User: The target is a nucleotidyltransferase domain-containing protein from Mucilaginibacter.

Target sequence: MDAIVADNLEEIKLLMQKHGVVKASLFGSAAKDTMTAESDVDFLVNFDSGLSIAEYGDNYFELIYALENLLQREVEIIAEKTLSNPYLIESINNSKVSLL

Starting minibinder: MSRFERLQLRFESLMELVERLVEYQRKKRENGESGSFSADDESIRRIARRLYPRMERKVRELAEALQ

Structure prediction before any mutation:
């Protein structure tokens, strides 16, 4: 796990919980310790299924903006339920690091 | 995972949100509420304003990856 995530882990978890995230993992270059200065930070998340469309959409973007402000780089939030390609699912599962 | 596959994942997550916004507006029209304004409408408009530039960026990144 890259130091940018490890050094901010508690605040990341608090931000995720405040925005209705019930499960979160780090994947991609940050999870594999292959980050460059230009790398995005990729999170795989499950949002509380009880969120309305208004809550889900607001929480999705507000979480991205809060994490980008915290980490000072681009952040991507991938909703686990949108995954459909079994090869990508397996690849993510092999490298992901549980955060929440 | 290739650059192309990463862009696919990011785009699919945004498309889920697009589909939900389209469904919200469709249901509102079917219920005869077209043109009325509510607190949820303000949130929906804010979501749409945030969604567009992020979608545009992903399309641009995809185009660059194909060069």
């Amino acid at each position: 796990m890259d130091a940018i995530v490890a050094d901010n882990l508690e605040e990341i978890k608090l931000l995720m919980q405040k925005h209705g995230v019930v499960k979160a993992s780090l994947f991609g270059s940050a999870a594999k310790d292959t980050m460059t200065a230009e790398s995005d930070v990729d999170f795989l998340v499950n949002f509380d299924s009880g969120l309305s469309i208004a809550e889900y959409g607001d929480n999705y973007f507000e979480l991205i903006y809060a994490l980008e402000n915290l980490l000072q780089r681009e952040v991507e939030i991938i909703a686990e339920k949108t995954l459909s390609n079994p090869y990508l699912i397996e690849s993510i599962n092999n490298s992901k690091v549980s955060l929440l | 995972m290739s650059r192309f596959e990463r862009l696919q994942l990011r785009f699919e997550s945004l498309m889920e949100l697009v589909e939900r916004l389209v469904e919200y507006q469709r249901k509102k029209r079917e219920n005869g509420e077209s043109g009325s304004f509510s607190a949820d409408d303000e949130s929906i408009r804010r979501i749409a304003r945030r969604l567009y530039p992020r979608m545009e960026r992903k399309v641009r990144e995809l185009a660059e990856a194909l060069q």

All structures and binding effects here are computed predictions, not measurements.

Is the binder's Met1Ala variant an improvement over the starting parent?

Advisor: No, it's predicted to be a step backward. Met1, in the binder's opening loop, rests against target Leu88 and Ile92. Alanine only grazes target Leu88 and Ser91, so it is probably too short to cover this hydrophobic patch.

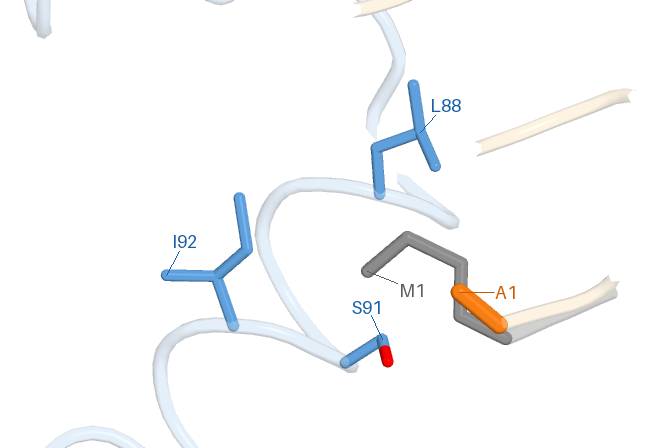
Met1Ala near target Leu88, Ser91 and Ile92, with the old side chain gray, the new one orange and target residues blue. In every panel, a dashed line is a polar contact in that particular model; the description keeps to bonds found in a majority of the models.

User: Does Glu5Asp+Arg50His reduce binding?

Advisor: Yes, it reduces predicted binding. Asp5 in helix 1 still meets target Leu88. In helix 2, His50 stays against target Phe61 and Tyr65 and hydrogen-bonds to the latter, but loses arginine's salt bridges to target Asp58 and Glu62. That loss is a plausible cause, though neither substitution is tested alone.

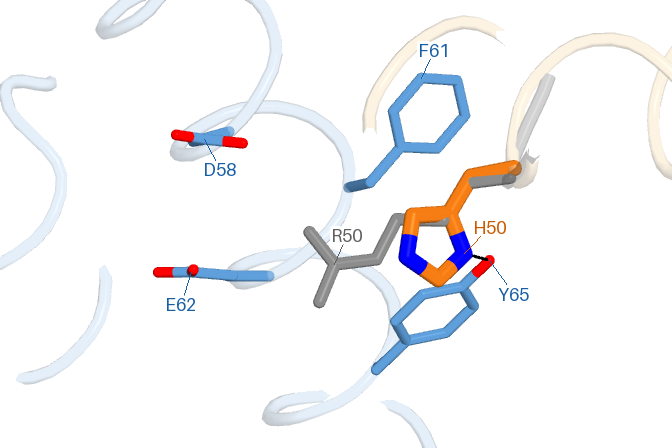
Arg50His with target Asp58, Phe61, Glu62 and Tyr65.

User: Does Arg50Tyr+Lys58Arg show enhanced affinity over the parent?

Advisor: No, predicted affinity is greatly diminished. The parent's Arg50 pairs with target Asp58 and Glu62, and its Lys58 with target Glu76. The variant cannot be placed reliably, so blaming the lost charge at position 50 is only an inference.

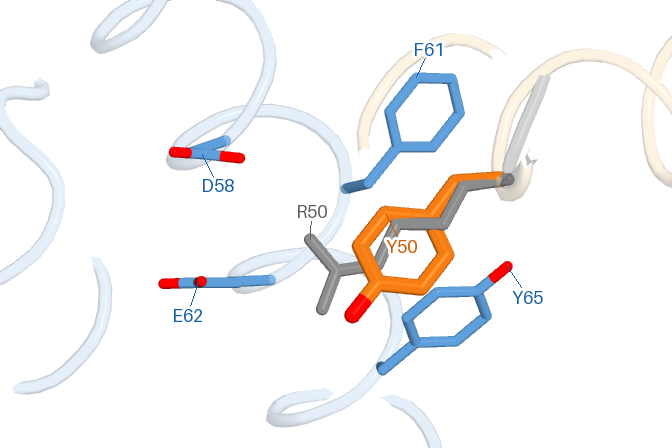
Arg50Tyr with target Asp58, Phe61, Glu62 and Tyr65.

User: Is Ser43Asn an improvement?

Advisor: No, it's a predicted setback. Ser43 in helix 2 touches target Ala54 and hydrogen-bonds to target Asp58. Asparagine keeps the packing but loses the bond, perhaps because its longer side chain misplaces the donor.

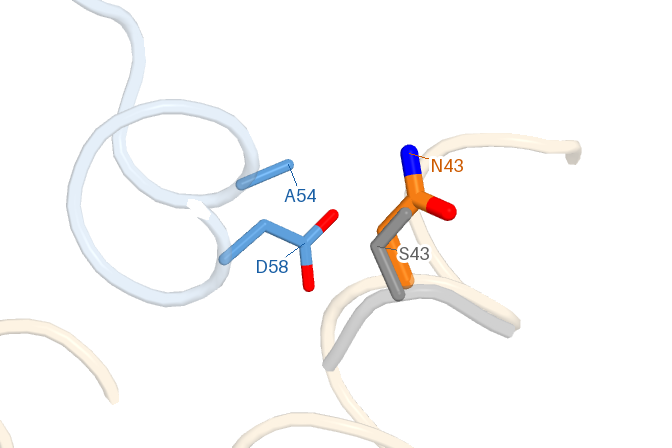
Ser43Asn beside target Ala54 and Asp58.

User: Does Glu12Arg+Arg46Tyr reduce binding?

Advisor: Yes, computed binding drops sharply. The parent's Glu12 only brushes target Thr82 and Ser84, while its Arg46 forms a salt bridge with target Asp58. Tyrosine cannot supply that charge, but no dependable complex emerges, and either substitution could be responsible.

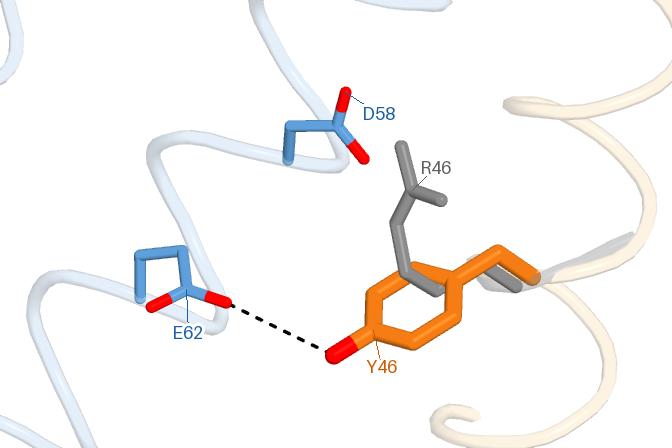
Arg46Tyr near target Asp58 and Glu62.

User: Does Ile47Leu enhance affinity?

Advisor: No, expected affinity is comparable. This helix 2 side chain stays against target Gly57 and trades target Ala54 for Phe61, apparently an even exchange of nonpolar contacts. The parent stays.

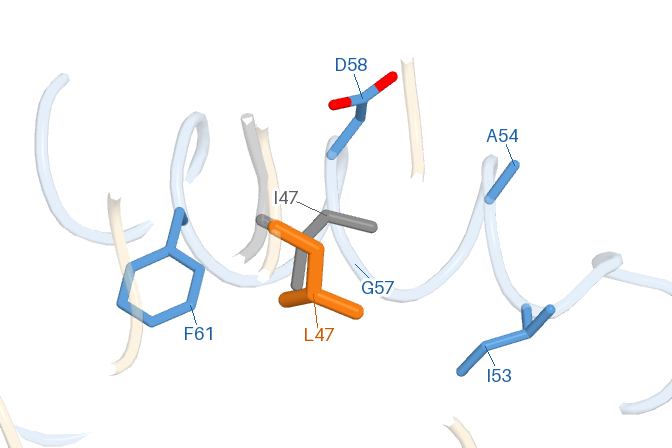
Ile47Leu among target Ala54, Gly57 and Phe61.

User: Is Leu14Tyr an improvement over the parent?

Advisor: No, it's predicted to be on par and isn't kept. Leu14 in helix 1 lies against target Tyr60, whereas tyrosine hydrogen-bonds to target Glu76. New polar contacts, including a salt bridge from binder Lys58 to target Asp40, may offset the lost packing.

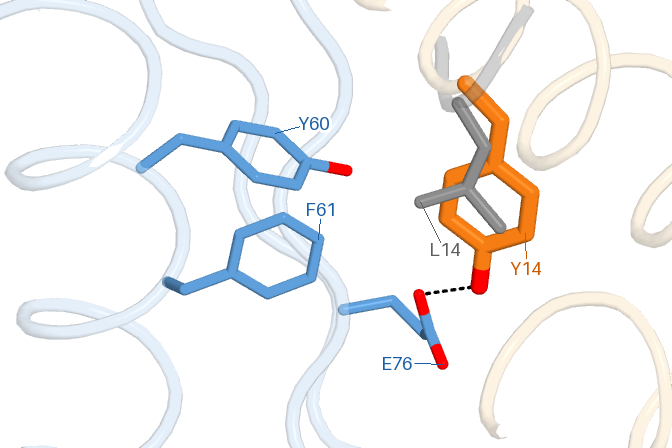
Leu14Tyr with target Tyr60, Phe61 and Glu76.

User: Does Leu14Phe reduce binding?

Advisor: Yes, modelled binding falls. Phenylalanine still meets target Tyr60, but binder Arg10 loses its salt bridge to target Asp42 and its contact with target Ile78. The ring may disturb its neighbors without offering tyrosine's compensating hydroxyl.

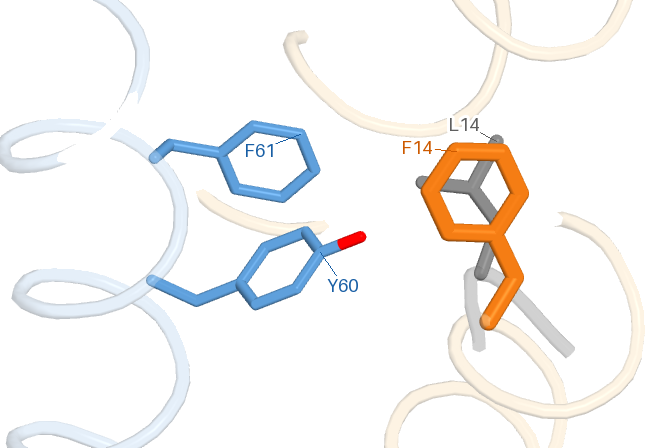
Leu14Phe beside target Tyr60 and Phe61.

User: Does Arg57Lys show enhanced affinity?

Advisor: No, predicted affinity is comparable, so the parent stays. Arg57 in helix 2 scarcely reaches target Glu74, while lysine forms a salt bridge with it. The cost of shedding water may cancel that gain.

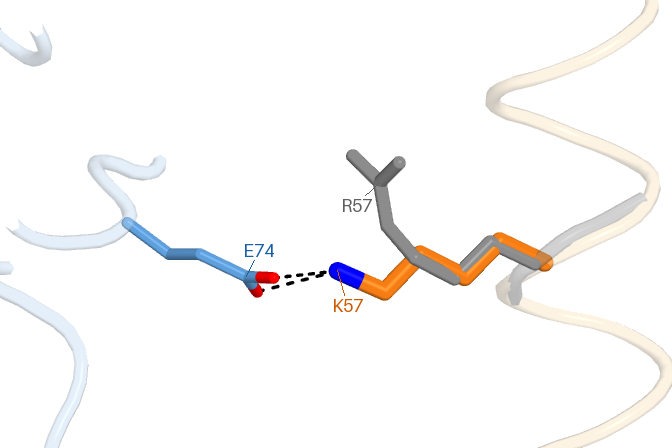
Arg57Lys beside target Glu74.

User: Is Glu16Arg+Leu51Met an improvement?

Advisor: No, it's predicted to be a large step backward. Binder Glu16 pairs with target Lys81, and binder Leu51 rests on target Phe61. Arginine might repel that lysine, but with simultaneous substitutions and no trustworthy bound structure, the cause is uncertain.

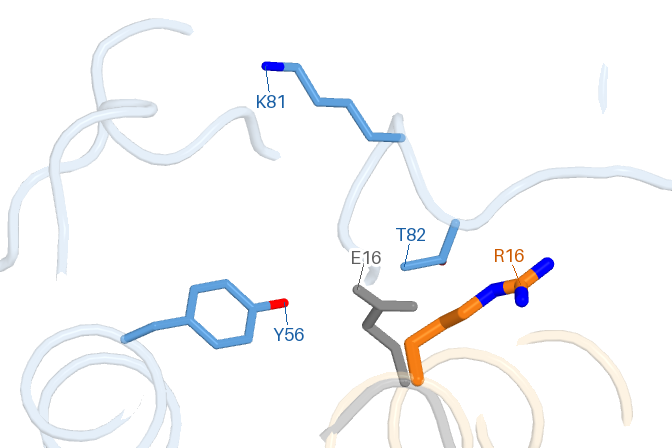
Glu16Arg near target Tyr56, Lys81 and Thr82.

User: Does Leu17Ile reduce binding?

Advisor: No, it increases predicted binding, and this variant becomes the parent. Both side chains reach from helix 1 to target Tyr56, Tyr60 and Phe61, while binder Ser43 and Ile44 lose some packing. Isoleucine's shape may suit the aromatic cluster better, but the contacts don't explain the gain.

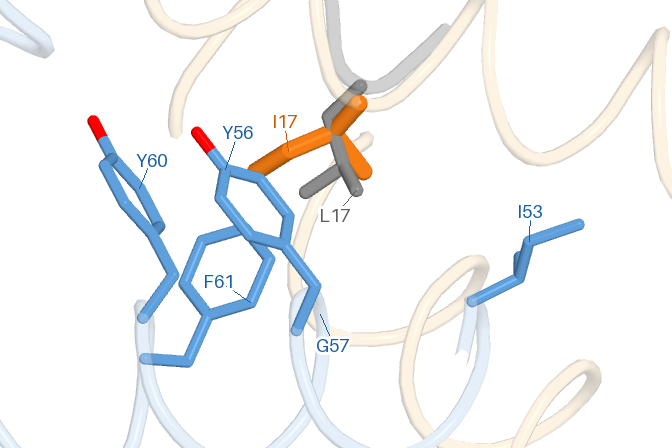
Leu17Ile among target Tyr56, Tyr60 and Phe61.

User: Does Ile17His enhance affinity over this new parent?

Advisor: No, computed affinity is severely diminished. Isoleucine nestles among the target's aromatic rings, whereas the histidine variant finds no convincing placement. A polar ring probably suits this hydrophobic site poorly.

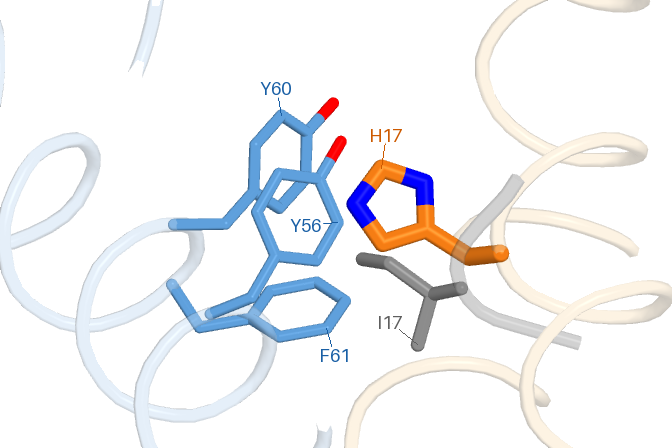
Ile17His among target Tyr56, Tyr60 and Phe61.

User: Is Glu16Tyr an improvement?

Advisor: Yes, a predicted improvement, and it is carried forward. This helix 1 position still contacts target Tyr56, Lys81 and Thr82, with a hydrogen bond to the lysine replacing the salt bridge. The ring may pack better while retaining a polar link.

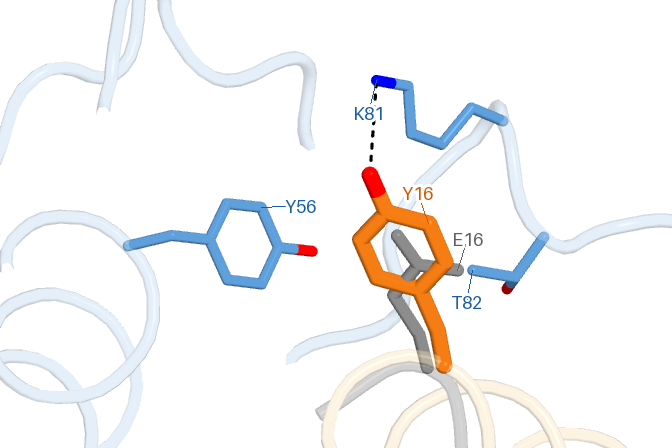
Glu16Tyr with target Tyr56, Lys81 and Thr82.

User: Does Leu14Val+Arg20Val reduce binding?

Advisor: Yes, predicted binding falls steeply. The parent's Leu14 touches target Tyr60 and Phe61, and its Arg20 meets target Ile53 and hydrogen-bonds to the backbone of target Leu51. Valine may underfill the site at position 14, but the variant's placement is unreliable and the substitutions' effects can't be separated.

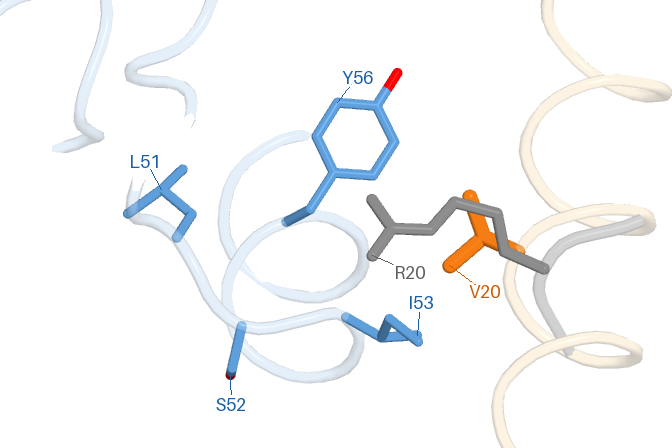
Arg20Val near target Leu51, Ile53 and Tyr56.

User: Does Leu9Ile+Glu12Asn+Ala48Gly show enhanced affinity?

Advisor: Yes, modelled affinity is enhanced, and all three join the parent. In helix 1, Ile9 keeps target Phe27 and Ile78 but exchanges target Leu88 and Ile92 for Leu83. Binder Asn12 gives up glutamate's hydrogen bond to target Ser84, and position 48 makes no lasting contact either way. Binder Met1 also gains target Phe27. Hydrophobic repacking may help, but no single substitution can be credited.

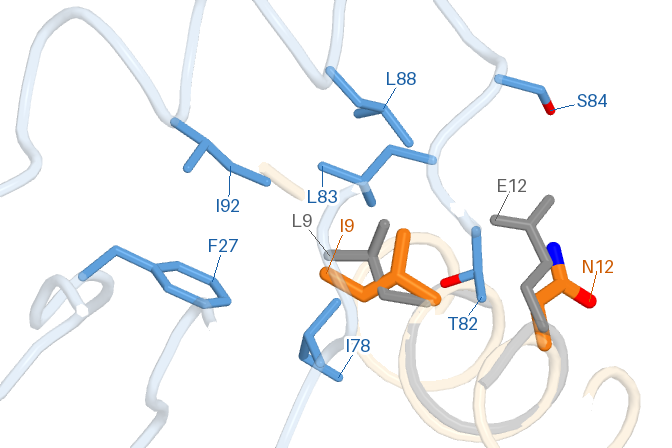
Leu9Ile and Glu12Asn with target Phe27, Ile78, Leu83 and Ser84.

User: Is Arg20Gly+Ile47Ser an improvement?

Advisor: Yes, it's computed to be better and becomes the parent. Binder Gly20 loses the backbone hydrogen bond to target Leu51 and only skims target Ile53. Binder Ser47 gives up isoleucine's packing against target Ala54 and Gly57. Meanwhile, binder Ile44 gains target Ala54, and binder Arg54 gains target Phe61. Smaller residues may let the helices settle differently, though their own contacts don't explain the result.

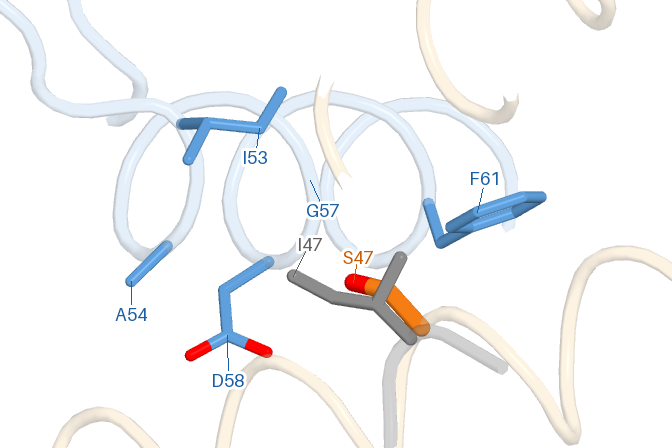
Ile47Ser near target Ala54, Gly57, Asp58 and Phe61.

User: Does Leu51Ala+Arg54Lys reduce binding?

Advisor: Yes, it reduces expected binding. Both helix 2 positions still touch target Phe61, but lysine loses arginine's salt bridges to target Glu68 and Glu76, its hydrogen bond to the target Val75 backbone and its contact with target Ile64. Arginine's broad guanidinium group seems to offer more than charge, although the alanine may share the blame.

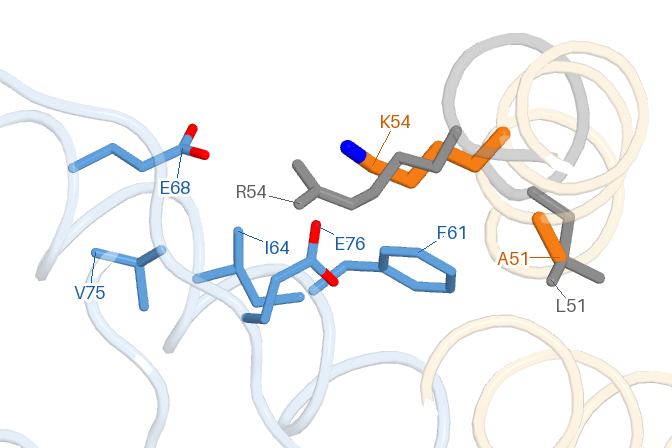
Leu51Ala and Arg54Lys with target Phe61, Ile64, Glu68, Val75 and Glu76.

User: Does Arg10Lys enhance affinity?

Advisor: No, predicted affinity is comparable, so arginine stays. In helix 1, lysine preserves the salt bridges to target Asp40 and Asp42 and the packing against target Glu76 and Ile78. Either long, positive side chain appears sufficient here.

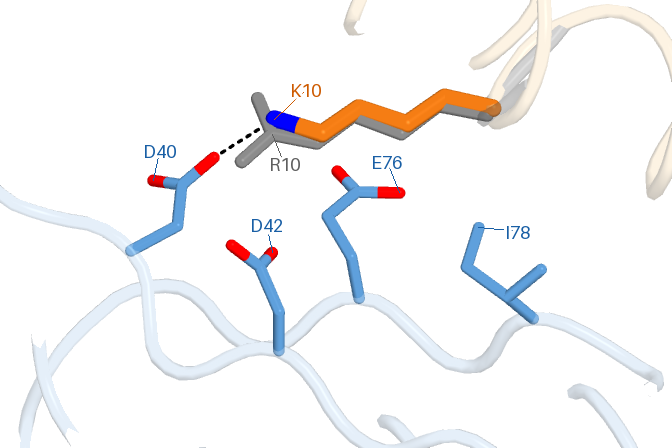
Arg10Lys with target Asp40, Asp42, Glu76 and Ile78.

User: Which design is best overall?

Advisor: It carries Leu9Ile+Glu12Asn+Glu16Tyr+Leu17Ile+Arg20Gly+Ile47Ser+Ala48Gly. It is predicted to bind far better than the start, with a confidently modelled interface.

Final sequence: MSRFERLQIRFNSLMYIVEGLVEYQRKKRENGESGSFSADDESIRRSGRRLYPRMERKVRELAEALQ

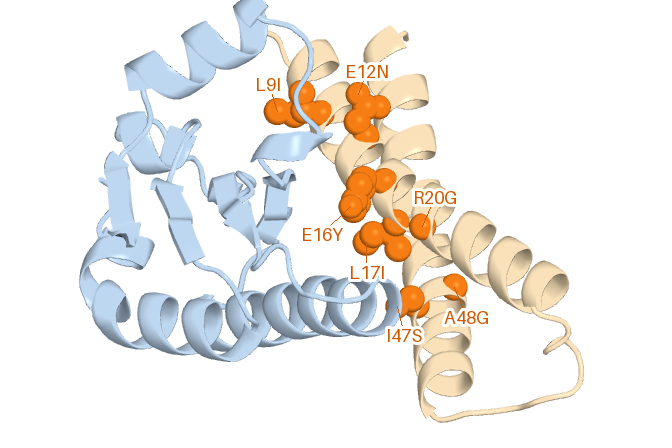
The final complex, with the target pale blue, the binder pale orange and side chains that differ from the start as orange spheres.

User: What does this target want from a binder?

Advisor: The predictions favor hydrophobic packing alongside positive charges. Binder Met1 and Ile9 cover the patch formed by target Phe27, Ile78, Leu83, Leu88 and Ile92. Binder Leu14 and Ile17 meet the aromatic cluster around target Tyr60 and Phe61, with isoleucine preferred at 17. Tyrosine at binder position 16 combines packing with a hydrogen bond to target Lys81.

For the target's acidic residues, the predictions favor arginine or lysine at binder position 10, and serine at 43 to hydrogen-bond with target Asp58. They also support keeping arginine at binder positions 46, 50 and 54 and allow small residues at 20 and 47, though that evidence comes from combined substitutions.

They disfavor alanine at binder position 1, phenylalanine at 14, histidine at 17 and asparagine at 43, along with the combinations tried that put arginine beside target Lys81 or valine at binder positions 14 and 20.